Designing a minibinder against the phosphocarrier protein HPr from Microbacteriaceae

Target sequence: METSEGVDVISAEVIVGSKSGLHARPAAMVVALAGTLDPPVTLRKPDGLAVNARSIVKVLSQNFCYGDLVVVEATGDGAEDSVREMAELVARELEEDDAIVDAIEASD

Starting binder sequence: PSKAELLAEIERHIDDSTALIMRNPGDARRGLRLIRDFNREFERRWRRLDGAPTPAEAAEERMLLRIHRQVVDILEDEIRRHQ

Predicted starting complex, target first:
Amino acid sequence: METSEGVDVISAEVIVGSKSGLHARPAAMVVALAGTLDPPVTLRKPDGLAVNARSIVKVLSQNFCYGDLVVVEATGDGAEDSVREMAELVARELEEDDAIVDAIEASD
Amino acid sequence: PSKAELLAEIERHIDDSTALIMRNPGDARRGLRLIRDFNREFERRWRRLDGAPTPAEAAEERMLLRIHRQVVDILEDEIRRHQ
């Protein structure tokens, strides 16, 4: 799939704000938001390979910890909005009391 | 099906079931049941396949079992919160 037809990769760097890292509920919330974003986003560590943020398995396998720098990327029309929304979610403290559905609704 | 194909199948099933539940929190109980039932079937199928898994396949199986437990915990918490 080509990513360079006159459209640059949009990226943002963000620090994981959830004390548990992107595990458990924070991971589920990330995946839920990713499912609503078009274009889709990927997540990676600065030196790592990108993974589809829509996959709970791949997000959990990355082992993103509290305080880690995460690079959020997307291409295509709307990539700036997709990247911004995901970066904002990743930066939040996502522990505990928010329902996962509320995270999806907040991204509208 | 090969061991690698079964691993890909369970990964897709976990991803698909999680996505459905996130869209429809009222379905969390059904989603949890689907994930648990599929994992149980996966373990039966995994043990019946001939040949030893490669080291990569064995490591992936362990990772997927760990992730399955995390997903179950997430869904149980969601059921408690959401009714």
């Amino acid at each position: 799939m080509e990513t360079s037809e006159g459209v640059d990769v949009i990226s943002a760097e963000v620090i994981v704000g959830s004390k548990s890292g992107l595990h458990a509920r924070p991971a589920a919330m990330v995946v839920a938001l990713a499912g609503t974003l078009d274009p889709p986003v990927t997540l990676r560590k600065p030196d790592g390979l990108a993974v589809n943020a829509r996959s709970i398995v791949k997000v959990l396998s990355q082992n993103f910890c509290y305080g880690d720098l995460v690079v959020v990327e997307a291409t295509g029309d709307g990539a700036e909005d997709s990247v911004r929304e995901m970066a904002e979610l990743v930066a939040r403290e996502l522990e505990e009391d928010d329902a996962i559905v509320d995270a999806i609704e907040a991204s509208d | 099906p090969s061991k690698a194909e079964l691993l890909a199948e369970i990964e897709r099933h976990i991803d698909d079931s999680t996505a459905l539940i996130m869209r429809n929190p009222g379905d969390a109980r059904r989603g949890l049941r689907l994930i648990r039932d599929f994992n149980r079937e996966f373990e039966r199928r995994w043990r019946r396949l001939d040949g030893a898994p490669t080291p990569a396949e064995a490591a992936e199986e362990r990772m997927l079992l760990r992730i399955h437990r995390q997903v179950v915990d997430i869904l149980e918490d969601e059921i408690r919160r959401h009714q």

The structures and binding effects described here are computed, so treat them as plausible estimates rather than measurements.

1. The first mutant changes the binder's E to D at position 11 and I to K at position 74. E11, in helix 1, rests against target V57 and forms a salt bridge with K58; I74, in helix 3, lies against target A24 and A28. Predicted binding is much weaker than for the starting design, which remains the incumbent. The model cannot place the mutant reliably. A shortened acid or a charge beside nonpolar alanines could each be responsible.

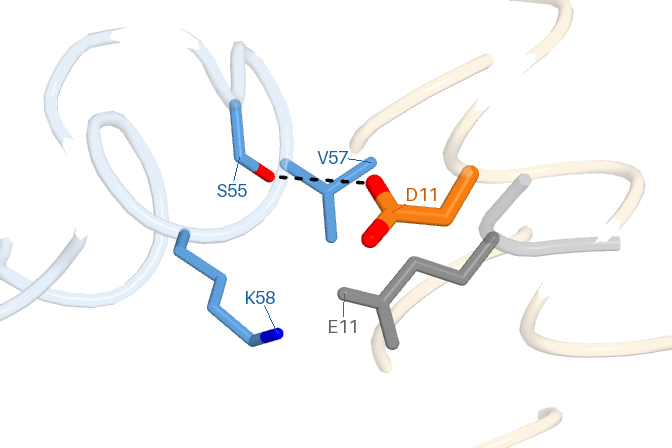
E to D at position 11 near target S55, V57 and K58, with the old side chain gray, the new one orange and target residues blue. Dashes in these pictures mark polar contacts in a single prediction; a bond that most other predictions lack is treated as absent in the text.

2. Next comes R to A at position 81, in helix 3. R81 forms a salt bridge with target D97, though it also sits near the positive R25. The mutant scores far below the incumbent and has no dependable bound structure. Losing arginine's reach and charge probably outweighs any relief from repulsion.

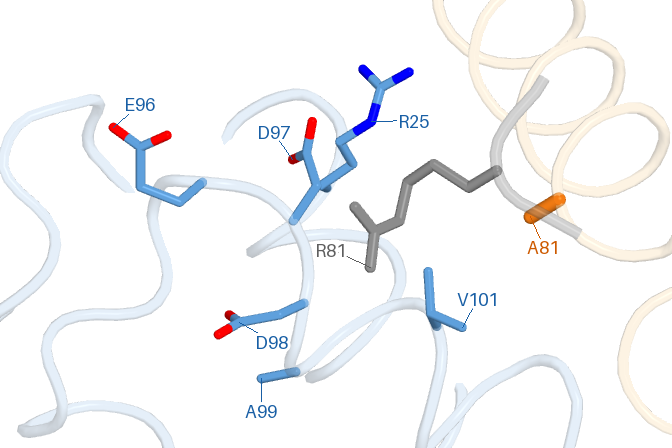
R to A at position 81, with target R25, D97 and neighboring residues.

3. The same arginine, paired with target D97, now changes from R to L at position 81. This is expected to hurt, though less than alanine does. Again the binder's placement is uncertain. Leucine may preserve some useful bulk, but it cannot form a salt bridge.

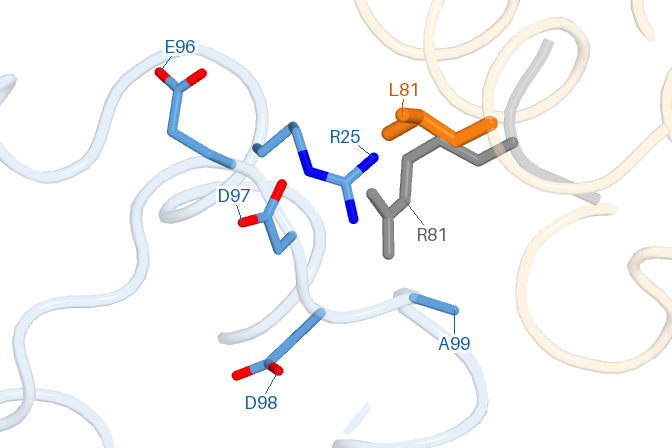
R to L at position 81, superimposed on the incumbent's pose near target R25 and D97.

4. This mutant combines T to F at position 18 with V to T at position 71. Both old residues touch target I56, from helices 1 and 3 respectively. Predicted binding is stronger, and the mutant becomes the incumbent. F18 spreads across target A28, V31 and I56, while T71 only grazes I56 and L60. The binder shifts: its M22 loses close contact with A28, and its R81 now lies against R25 without the D97 salt bridge. An aromatic ring covering a nonpolar patch is a plausible source of the gain, but neither mutation is tested alone.

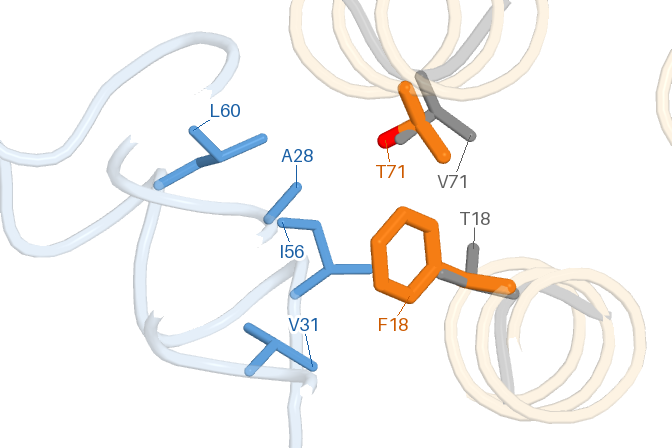
T to F at position 18 and V to T at position 71 near target A28, V31, I56 and L60, with the old binder superimposed on the new pose.

5. Here H to F at position 13 accompanies R to L at position 81. H13, in helix 1, has no consistent contact with the target, and R81 touches target R25. The mutant scores below the incumbent. F13 stays clear of the target and L81 still touches R25. Removing a like charge brings no net benefit, echoing the earlier leucine mutant, although F13 could contribute to the loss.

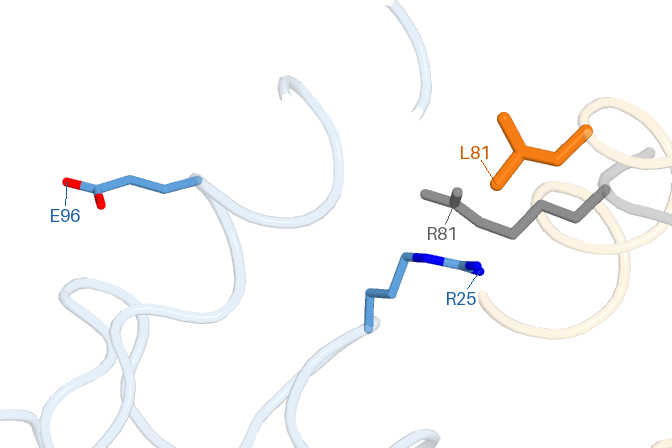
R to L at position 81, with target R25 and E96.

6. Now E to D at position 11 appears alone, altering the residue that touches target V57 and pairs with K58. It is expected to reduce affinity sharply. D11 keeps the V57 contact but loses the salt bridge. Aspartate has the same charge with one less methylene, so it probably falls short of the lysine. This may also explain part of the first mutant's loss.

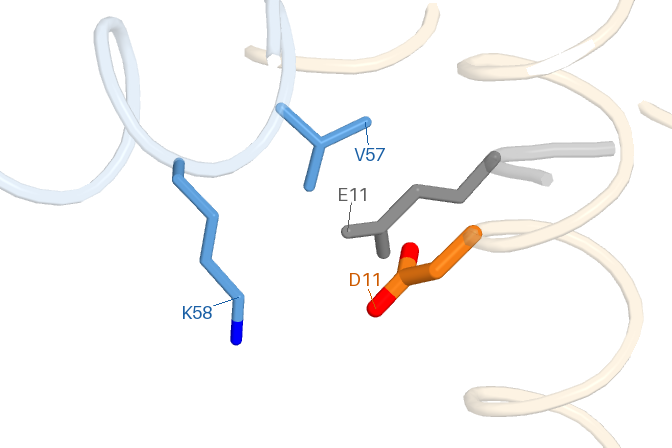
E to D at position 11, with target V57 and K58.

7. The mutation is A to P at position 19, a helix 1 site with no lasting target contact. Predicted binding is weaker. P19 makes no such contact either. Proline lacks the backbone NH needed for helical hydrogen bonding, so it may distort the helix right beside the binder's F18.

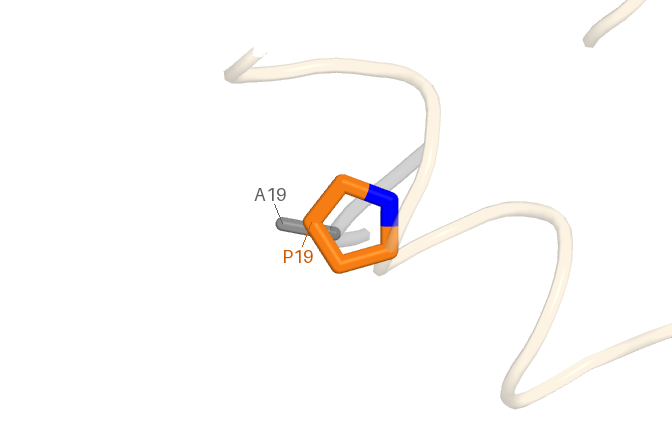
A to P at position 19, with no target residue close enough to show.

8. This mutant carries E to D at position 57, in a binder loop that makes no steady contact with the target. It scores far above the incumbent and takes its place, so D57 is carried forward with F18 and T71. D57 also stays off the target, and the contacts do not explain the gain. An effect on the binder's own conformation is possible, but speculative.

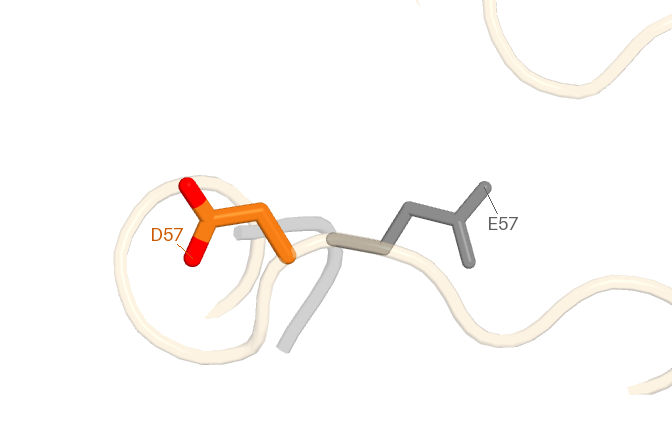
E to D at binder position 57, with no target residue close enough to show.

9. Two hydrophobic sites change together: F to R at position 18 and I to V at position 67. F18 covers target A28, V31 and I56; I67, in helix 3, sits against V57, L60 and S61. The pair is expected to hurt badly, and no reliable complex emerges. Arginine would bring charge onto a nonpolar patch and valine would offer less surface, but their effects cannot be separated here.

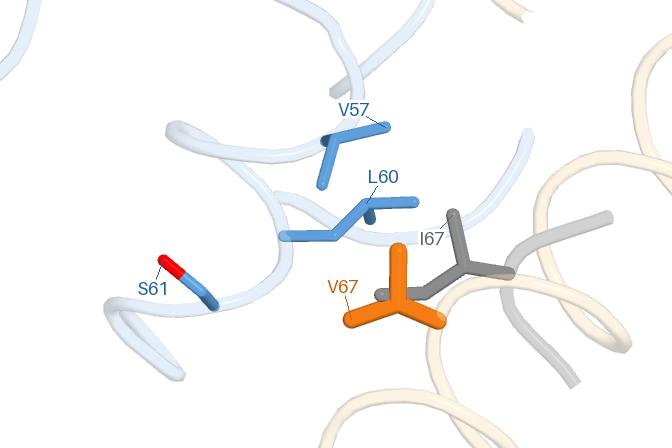
I to V at position 67, with target V57, L60 and S61.

10. The next mutation is R to H at position 81, where arginine lies against target R25. Predicted binding is much weaker. H81 still touches R25, so the contacts give no clear explanation. Alanine, leucine and histidine have all lost out to arginine, suggesting that its length or charge matters despite the positive neighbor.

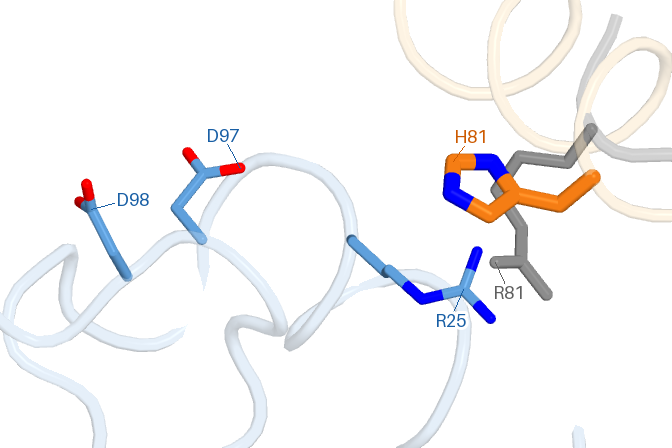
R to H at position 81, with target R25, D97 and D98.

11. This mutant pairs M to K at position 22 with I to M at position 74. M22, in helix 1, only brushes target A28, while I74 rests on A24. It scores well below the incumbent, and the model cannot settle on a binding arrangement. Lysine may be unwelcome near this nonpolar surface, or flexible methionine may fit less snugly than branched isoleucine.

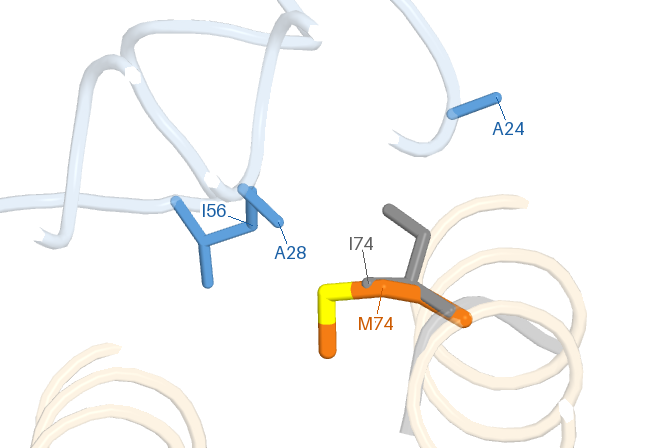
I to M at position 74, superimposed on the incumbent's pose near target A24, A28 and I56.

12. E to D at position 11 returns, together with I to F at position 67. E11 pairs with target K58, and I67 contacts V57, L60 and S61. A large drop in affinity is expected, with no trustworthy structure to inspect. D11 is already costly alone, so the result says little about whether the bulkier ring fits at position 67.

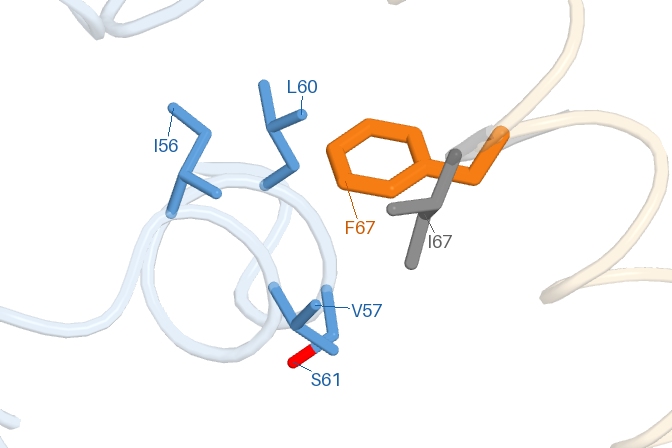
I to F at position 67, superimposed on the incumbent's pose near target I56, V57, L60 and S61.

13. Both mutations fall in helix 1: I to T at position 14 and M to K at position 22. I14 leans on target V57, and M22 lightly touches A28. Predicted binding is far weaker, and the binder's placement is unresolved. Each change puts a more polar side chain near nonpolar target residues, so either could be at fault. Both K22 mutants fare poorly, but neither isolates it.

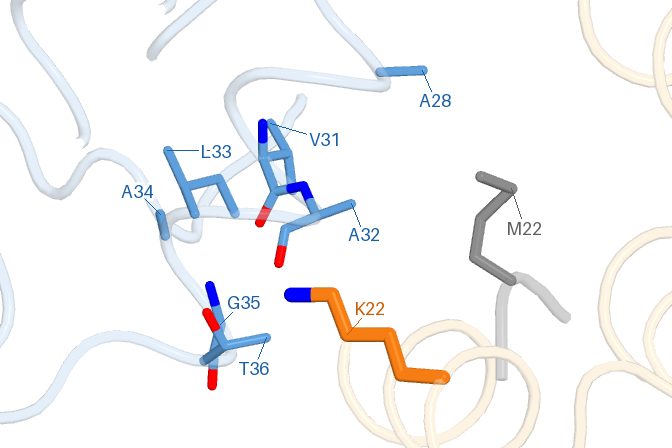
M to K at position 22, superimposed on the incumbent's pose near target A28, V31 and A32.

14. In helix 3, Q to L at position 70 replaces a residue that only skims target L60. The mutant scores far below the incumbent. L70 makes the same marginal contact, which leaves the loss unexplained. Evidently a hydrophobic side chain near a target leucine does not guarantee closer packing.

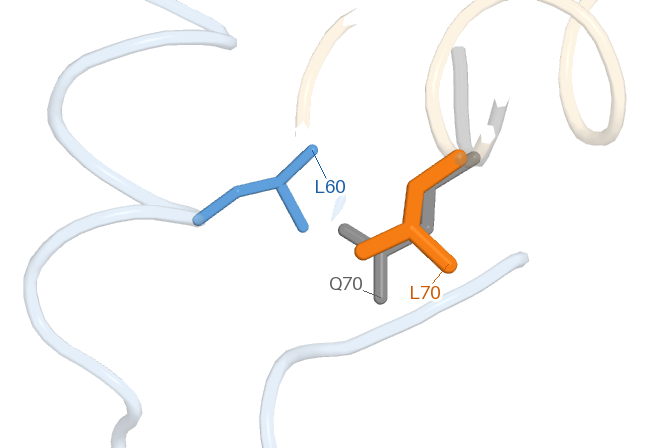
Q to L at position 70, with target L60.

15. This mutant has D to L at position 15, in helix 1. D15 touches target S55 and V57 and hydrogen-bonds to S55 and the backbone of I56 and V57. The mutation is expected to reduce affinity greatly, and the complex cannot be modelled with confidence. Aspartate probably caps the exposed backbone NH groups at the start of a target helix, which leucine's side chain cannot do.

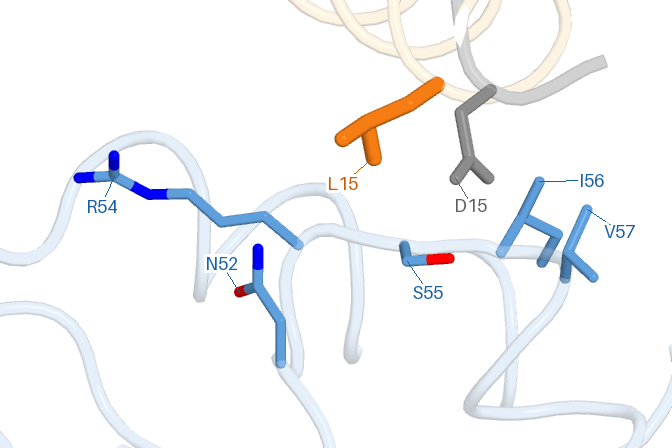
D to L at position 15, superimposed on the incumbent's pose near target S55, I56 and V57.

16. I to V at position 67 appears alone, trimming the side chain that meets target V57, L60 and S61. Predicted binding is much weaker. V67 retains V57 and L60 but no longer reaches S61. Isoleucine's extra carbon seems to complete the fit, and its loss may also account for part of the ninth mutant's decline.

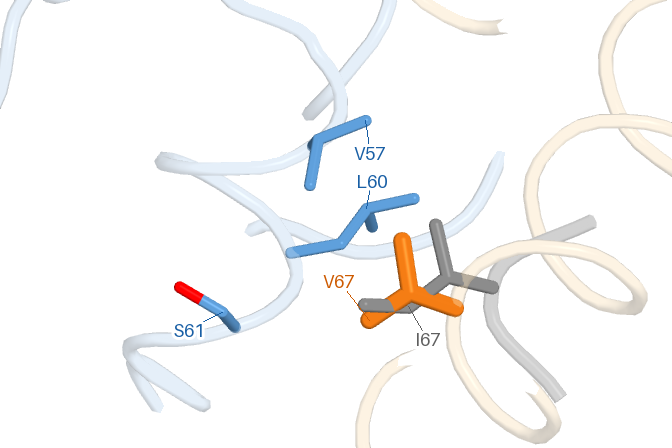
I to V at position 67, with target V57, L60 and S61.

The best design is the eighth mutant, carrying T to F at position 18, E to D at position 57 and V to T at position 71. It scores far above the starting design, and its interface is predicted with confidence.

Final binder sequence: PSKAELLAEIERHIDDSFALIMRNPGDARRGLRLIRDFNREFERRWRRLDGAPTPADAAEERMLLRIHRQTVDILEDEIRRHQ

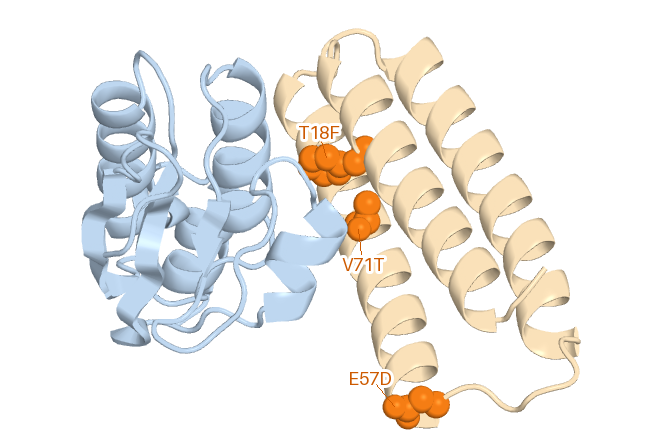
The whole final complex, with the target pale blue, the binder pale orange and side chains that differ from the start shown as orange spheres.

The predictions favor a binder that covers this target's nonpolar surface with helices 1 and 3. Binder F18 spans target A28, V31 and I56, I14 meets V57, and I74 meets A24. Binder M63 touches S61, while I67 reaches V57, L60 and S61, with isoleucine clearly preferred to valine.

The favored polar residues are an aspartate at binder position 15, for target S55 and the adjoining backbone, and a glutamate at 11, long enough to reach K58. Near the end of helix 3, binder D77 touches target I100 and E78 forms a salt bridge with R25, though neither is tested by mutation. Keep R81, Q70 and the loop's D57, whose predicted advantages the final contacts do not explain.

The predictions argue against shortening positions 11 and 67, removing the hydrogen-bonding side chain at 15, and placing proline in helix 1. They also disfavor adding charged or polar residues over the nonpolar surface at positions 14, 18, 22 and 74, although that evidence comes only from paired mutations.